The target is an Hpt domain-containing protein from Flavobacteriaceae.

Target sequence: MDEVPNLDYICKLSAGNVTIKNKLINILKEEFPQDVINYHRKINNNELIEASQNVHKIKHKIMILGLVEDYNLSIKHELSLKENNIFFKEDFEIILKKISDYIIKIQE

Starting binder sequence: MNNDALEFMEFMLREILDEIEDEEKWKKEFKKLFGEDSSDLAFMILLQVILAFVKKIKDGEISFEEAMEQLEEKFKENGGDPDAFFELAEKLQ

Co-folded model of the target and the binder:
Amino acid sequence: MDEVPNLDYICKLSAGNVTIKNKLINILKEEFPQDVINYHRKINNNELIEASQNVHKIKHKIMILGLVEDYNLSIKHELSLKENNIFFKEDFEIILKKISDYIIKIQE
Amino acid sequence: MNNDALEFMEFMLREILDEIEDEEKWKKEFKKLFGEDSSDLAFMILLQVILAFVKKIKDGEISFEEAMEQLEEKFKENGGDPDAFFELAEKLQ
């Protein structure tokens, strides 16, 4: 079953405080694109140990968007990269695109 | 180091209980502990966790010591990684 990103976790965490909710969303919008750029740079340079550190940061954003199965896949990708293995690379790109498309649409 | 991180979380808890609001100071110390490249999101999650514990302490639901025990337990369980804060936040209401 294909997971859909959502703000339920962020809403719960902010406990109805719109200012906190918006701040969390803005941090996500600011950081995620840079995380992806950094990740791709490391992958393209074959710096797989460093790429795993970028995946470690990205997985937190996957989790906060309610993507449980994708979070578990990102853990596998992080571990594989530490062993210089790109087995989960294609699957991880699908997650990155799903999130990138979603965060552009977040208004409010 | 685990002791430094636990001391920082205790410091935040005490300051917020004293109604001190200094997010910039706390963020600076967080980055010193977990790295300058650490996520602002992880810091915000920690802040929300501490705020939730403060509420529970003020409401009489738990003691300061119980809050520190839960923070310590979860933080050690995750090997001293900020991942602990995301998991703890999910359990708190």

Nothing here rests on binding measurements: every structure and every outcome is a prediction.

Trial 1 is P82I, and predicted binding moves upward. The binder's Pro82, in helix 5, has no steady contact with the target, whereas isoleucine packs against the target's His60. Covering that ring with a branched, nonpolar side chain plausibly outweighs the lost hydrogen bond between binder Ser39 and target Glu31. This variant becomes the parent sequence, on which the next mutation is made.

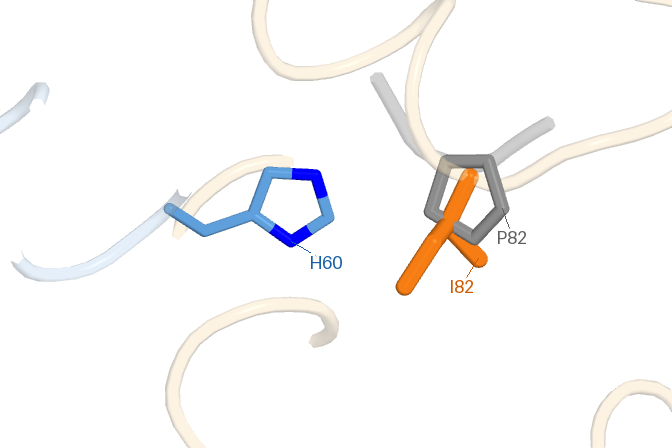
P82I beside target His60, with the old side chain in gray, the new one in orange and target residues in blue. Each close-up shows one of several predicted models, with close polar atoms joined by dashes; the discussion ignores those that don't recur across predictions.

After F43V in trial 2, the binder is predicted to lose affinity, so the parent sequence stays. Neither side chain at this helix 3 position steadily touches the target. Even so, binder Ile82 leaves target His60, and binder Asp83 loses its salt bridge to target Lys59. The large ring may help hold the binder's own helices in place.

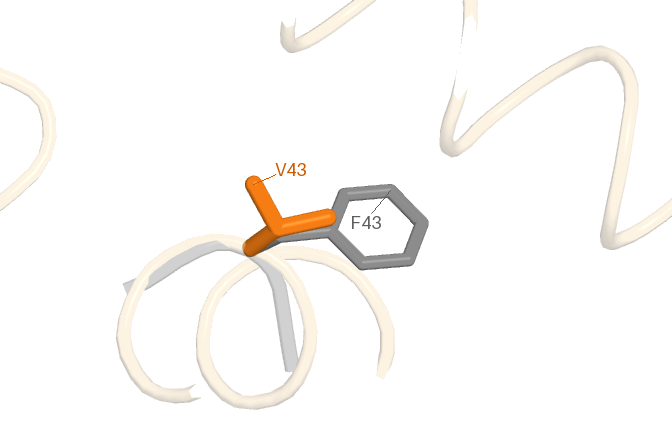
F43V, with no target residue near enough to draw.

Trial 3 places A89V in the parent sequence, shifts modelled binding unfavorably and is dropped. Ala89 in binder helix 5 only grazes the target's Tyr9 and Leu13. Valine packs on Leu13, but the neighboring binder Glu90 loses a backbone hydrogen bond to Tyr9. With other contacts gained as well, the interface offers no clear explanation for the decline.

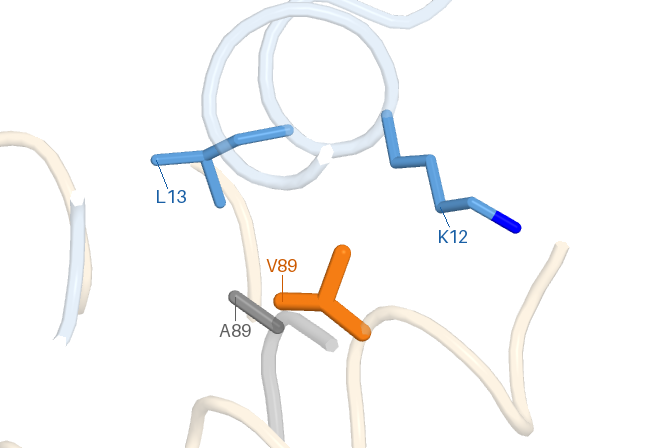
A89V with target Lys12 and Leu13, the old binder laid onto the new pose.

Following D40T+L41I+M44W+D83S in trial 4, the complex shows greatly impaired predicted binding, and the set is discarded. In binder helix 3, Thr40 still hydrogen bonds to target Glu31, Ile41 touches more of the target than leucine did, and Trp44 covers the same patch as methionine. Binder Ser83, however, trades aspartate's links to target Lys59 and His60 for a hydrogen bond to Tyr71. That lost charge pairing is one suspect, though no mutation is isolated.

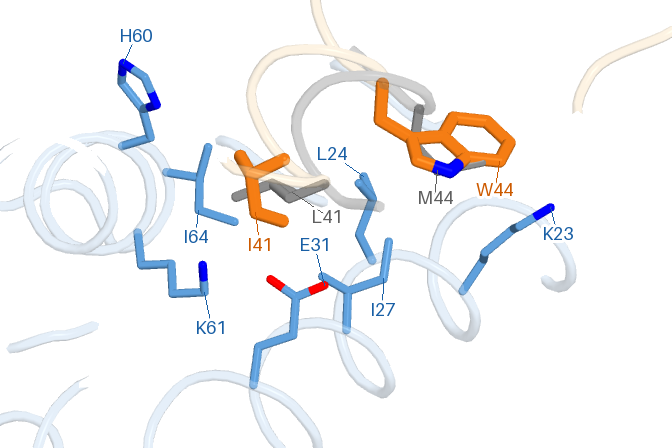
L41I and M44W with target Lys23, Leu24, Ile27, Glu31, His60, Lys61 and Ile64.

With D37N+L41F+D83V+F86Q applied in trial 5, binding is expected to be sharply reduced, and the parent sequence is retained. The model cannot place this binder with confidence, so only the old contacts can guide us. Binder Leu41 packs on target Lys61 and Ile64, and binder Phe86 on target His60, Met63 and Ile64. Enlarging one and making the other polar, while also removing Asp83's charge, may disturb too much of the interface.

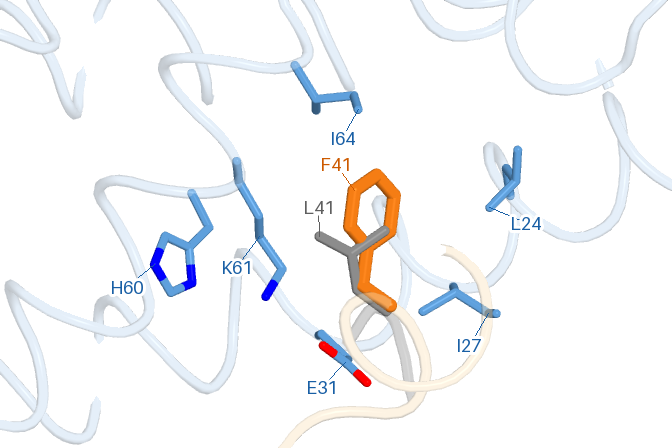
L41F with target Leu24, Ile27, Glu31, His60, Lys61 and Ile64.

If the binder takes on E23A+L41A+D81M+I82L, as in trial 6, its engagement will likely be much weaker. No reliable pose emerges, and the set is dropped. Alanine can neither replace binder Glu23's salt bridge to target Lys23 nor fill the space Leu41 occupies against target Lys61 and Ile64. Either could matter, as could the changes near target His56 and His60.

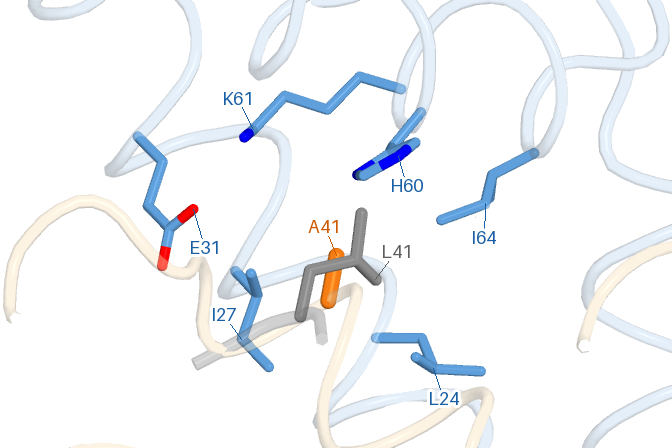
L41A with target Leu24, Ile27, Glu31, His60, Lys61 and Ile64.

Trial 7 is W26S+K27E+D37L+I82P, and predicted binding goes steeply downward, with no dependable pose and nothing carried forward. Restoring proline undoes the mutation that reached target His60, and binder Asp37, which has a backbone hydrogen bond to target Lys57, is replaced too. Binder Trp26 and Lys27, in helix 2, have no steady target contacts, but losing a tryptophan could weaken the fold.

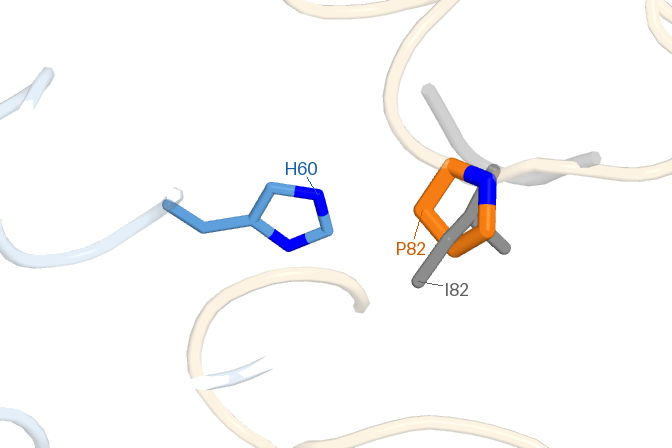
I82P beside target His60.

After D37L+I45V in trial 8, the binder shows a predicted gain in affinity and becomes the new parent sequence. In the loop before helix 3, binder residue 37 exchanges its backbone hydrogen bond to target Lys57 for packing against Gln53 and His56. Binder residue 45 only brushes target Leu13, before and after. The loop shows the more visible change, but the credit belongs to the pair.

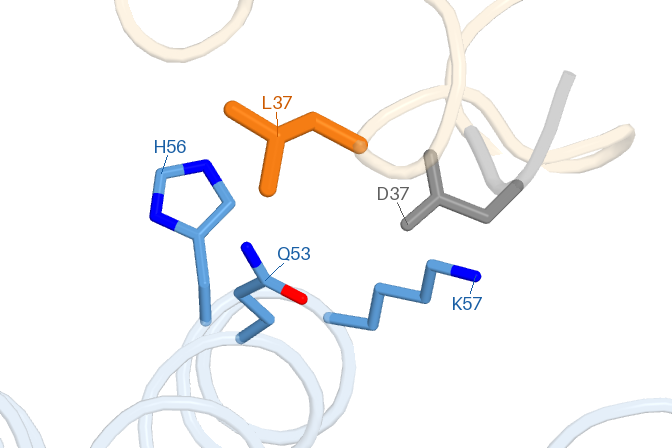
D37L with target Gln53, His56 and Lys57, the old binder laid onto the new pose.

Trial 9 introduces F86L, which shifts computed binding very unfavorably and is not kept. Phe86, in binder helix 5, lies against target His60, Met63 and Ile64 and makes a backbone hydrogen bond to Tyr9. With leucine, the model finds no convincing bound arrangement. Since both residues are hydrophobic, the ring's size and flat shape probably matter.

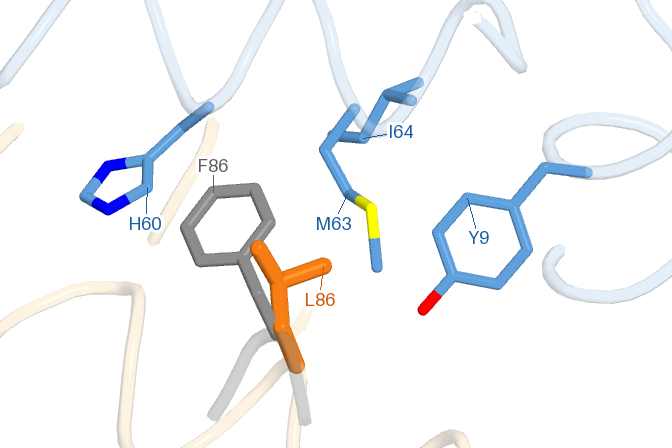
F86L with target Tyr9, His60, Met63 and Ile64.

Following L37A in trial 10, the complex shows essentially unchanged predicted binding, and the parent sequence keeps its leucine. Alanine gives up the packing on target Gln53 and His56 and merely skims Lys57. That packing therefore seems dispensable, and the gain in trial 8 may owe more to removing aspartate or to I45V.

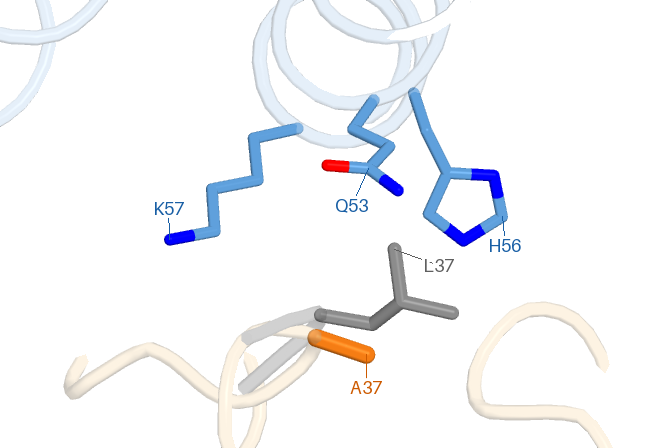
L37A with target Gln53, His56 and Lys57.

With E36L applied in trial 11, binding is presumably much reduced, so it is set aside. The binder's Glu36, in the same loop, only lightly touches target Gln53 and Lys57, yet the leucine variant has no trustworthy pose. A negative charge near the lysine may help, but such faint contacts do not explain so large an effect.

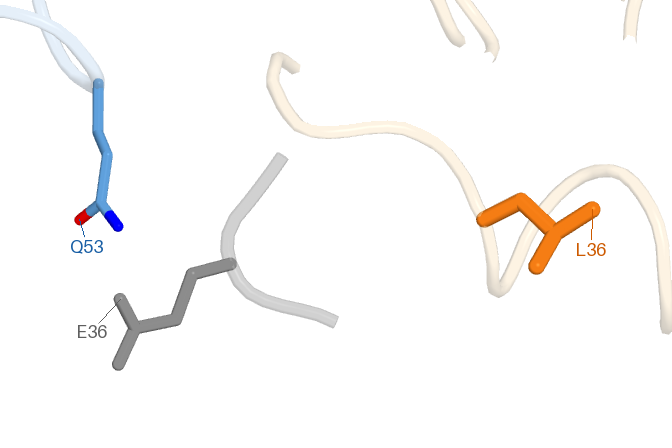
E36L near target Gln53, the variant laid onto the earlier design's pose.

If the binder takes on A89D in trial 12, engagement will likely be severely impaired, and the parent sequence stands. Aspartate makes no steady contact where alanine grazed target Tyr9 and Leu13. Binder Ile82 also comes off target His60, and binder Glu90 stops packing on Tyr9. As valine also fared worse here, this spot may best suit a very small, uncharged side chain.

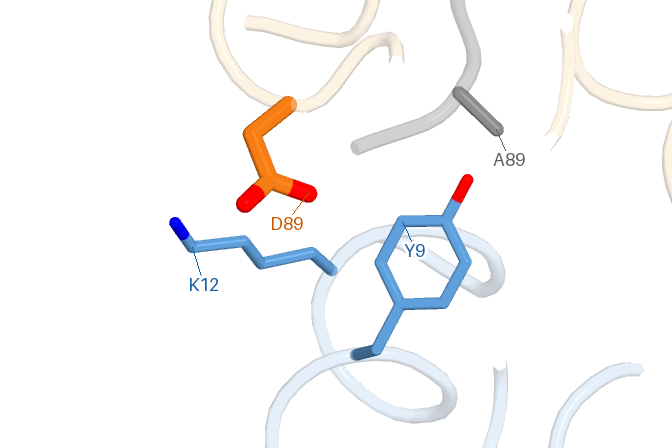
A89D with target Tyr9 and Lys12, the old binder laid onto the new pose.

Trial 13 is D83N+E90D, and the predicted direction is strongly downward, so neither is kept. Binder Asn83 preserves the hydrogen bond to target His60 but, being neutral, loses the salt bridge to Lys59. Binder Asp90 still packs on target Tyr9 and gains a salt bridge to Lys12, while binder Phe86 slips off target Ile64. Salt bridges appear not to be interchangeable here, although either mutation could be responsible.

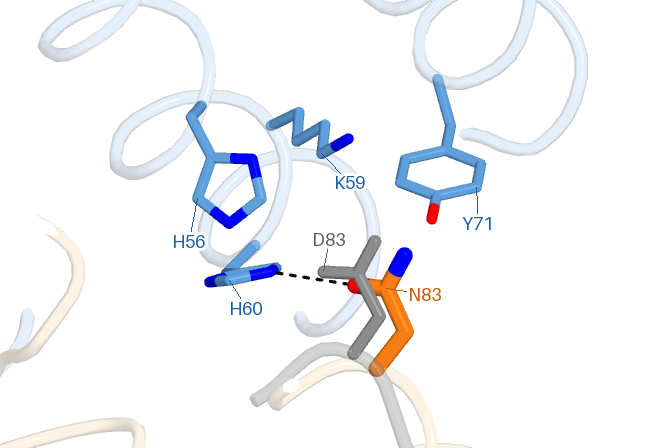
D83N with target His56, Lys59, His60 and Tyr71.

After I16V+D18K+D22S+D83S in trial 14, the binder shows a large predicted loss in affinity, and the set is discarded. The first three positions, in binder helix 1 and the following loop, make no steady target contact before or after. Ser83 loses the salt bridge to target Lys59 and only skims His60. This points toward Asp83 again, without excluding effects on the binder's fold.

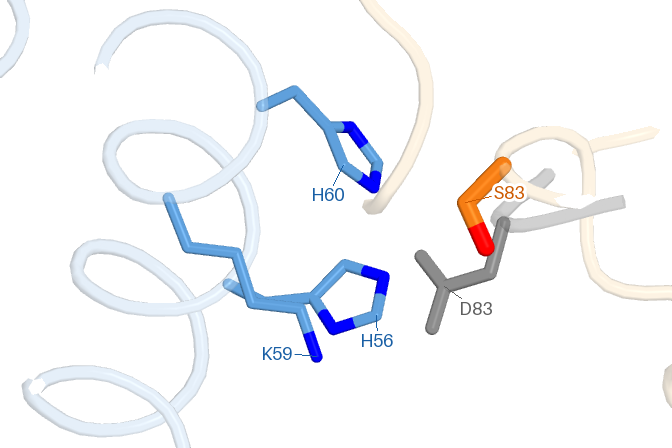
D83S with target His56, Lys59 and His60.

Trial 15 brings in L37G+D40G+L41M+D83G, which shifts modelled binding heavily for the worse and is dropped. Binder Met41 reaches target Ile27 and Leu28 and keeps Ile64, but leaves Lys61. The glycines shed the binder's packing on target Gln53 and His56 at position 37, its packing on Ile27 at 40, and its polar links to Lys59 and His60 at 83. Glycine also tends to loosen helices, which may add to the cost.

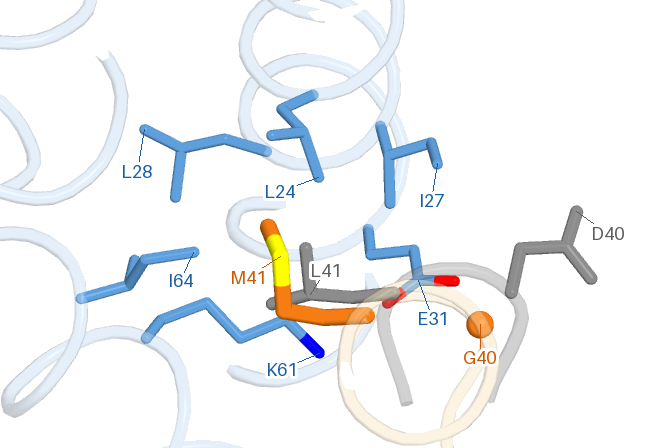
L41M and D40G with target Leu24, Ile27, Leu28, Glu31, Lys61 and Ile64.

Following M1S+E7K+M44E+K55E in trial 16, the complex shows improved predicted binding, and all four enter the parent sequence. Only binder residue 44 steadily contacts the target. Glutamate retains methionine's packing on target Lys23, Leu24 and Ile27 and adds a salt bridge to Lys23. Its carbon stem and charged tip suit a nonpolar patch edged by lysine, making it a plausible contributor, though it is never tested alone.

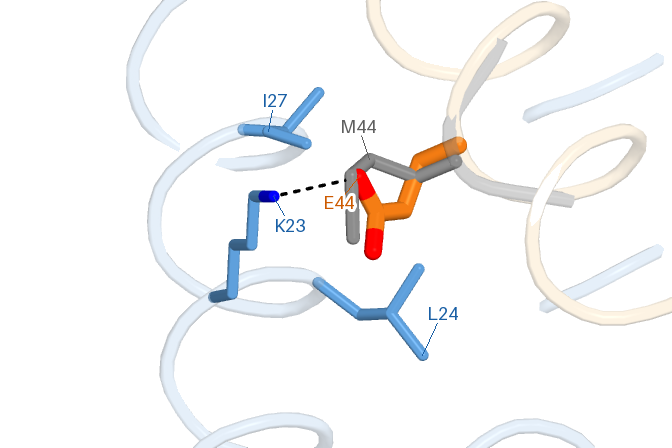
M44E with target Lys23, Leu24 and Ile27.

With A42D+F86L applied in trial 17, binding is expected to fall greatly, leaving no credible pose and the parent sequence unchanged. Binder Ala42, in helix 3, has no steady target contact, and a charge there might upset the fold. But removing Phe86's ring from target His60, Met63 and Ile64 was already very costly in trial 9, so it could suffice here.

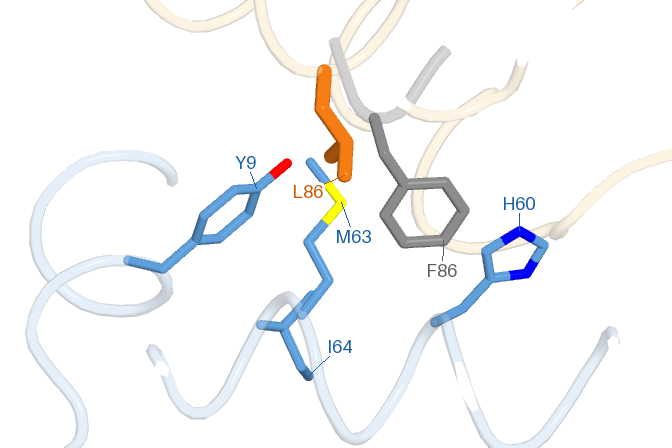
F86L with target Tyr9, His60, Met63 and Ile64, the variant laid onto the earlier design's pose.

If the binder takes on L37I+Q48K in trial 18, engagement will likely be impaired, and the pair is not adopted. Binder Ile37 still packs on target Gln53 and His56, and binder Lys48, in helix 3, still packs on target Leu13 and Ile20. Binder Glu44 loses touch with target Leu24. These modest changes leave the cause unclear, though a new positive charge may sit poorly on this lysine-rich surface.

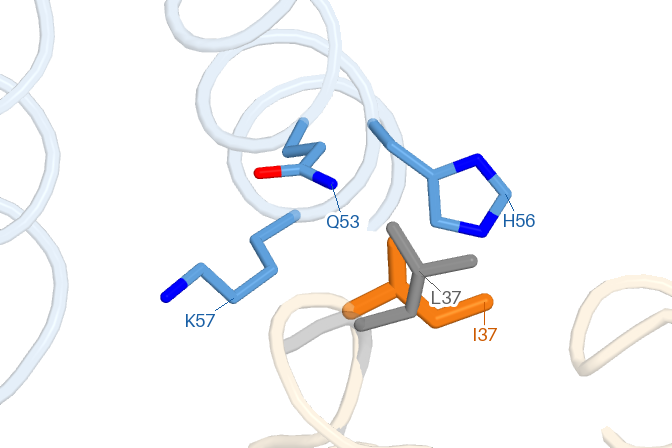
L37I with target Gln53, His56 and Lys57.

Trial 19 applies F86L alone to the current parent sequence, and predicted binding heads far downward, so phenylalanine stays. This time there is a pose to inspect: leucine packs on target Tyr9 and Met63 but no longer on His60 or Ile64. Binder Asp83 loses its salt bridge to target Lys59, which pairs with binder Asp81 instead. The smaller side chain seems unable to span the patch and hold helix 5 in position.

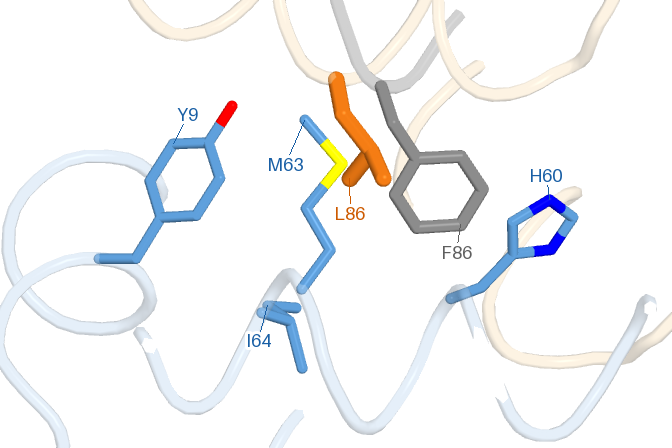
F86L with target Tyr9, His60, Met63 and Ile64.

The best design is the one from trial 16, carrying M1S+E7K+D37L+M44E+I45V+K55E+P82I. It has a confidently modelled interface and is predicted to bind far better than the starting binder.

Final binder sequence: SNNDALKFMEFMLREILDEIEDEEKWKKEFKKLFGELSSDLAFEVLLQVILAFVEKIKDGEISFEEAMEQLEEKFKENGGDIDAFFELAEKLQ

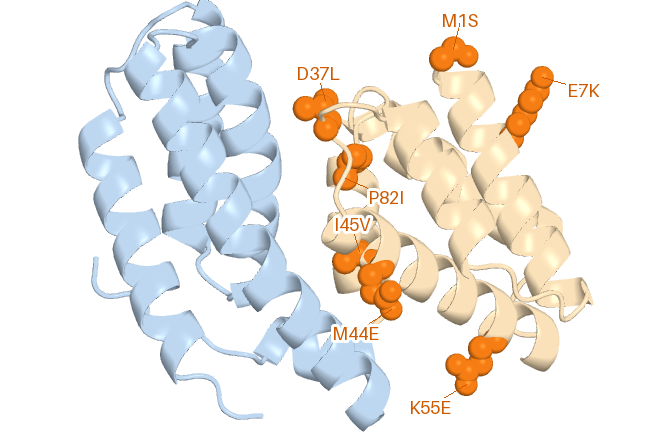
The final complex, with the target in pale blue, the binder in pale orange and side chains that differ from the start as orange spheres.

The predictions favor a binder that covers this target's nonpolar patches and meets the nearby lysines with acidic side chains. In binder helix 5, the clearest preference is for phenylalanine over leucine at 86, spanning target His60, Met63 and Ile64. Isoleucine at 82 adds packing on His60, and a small alanine suits 89. Aspartate at 83 pairs with target Lys59 and His60, and every variant replacing it fares far worse, though always alongside other mutations.

In binder helix 3, the favored design has Leu41 against target His60, Lys61 and Ile64, Gln48 against Leu13 and Ile20, and Glu44 across Leu24 and Ile27. Glu44 joins binder Glu23 in pairing with target Lys23. These helix 3 choices are supported only by combined mutations. In the preceding loop, glutamate is preferred to leucine at 36, while 37 accepts leucine or alanine.

The predictions argue against shrinking binder Phe86, removing the charge at 83 or placing valine or aspartate at 89. They also argue against trimming Phe43 to valine, since even a residue with no steady target contact can matter to the interface.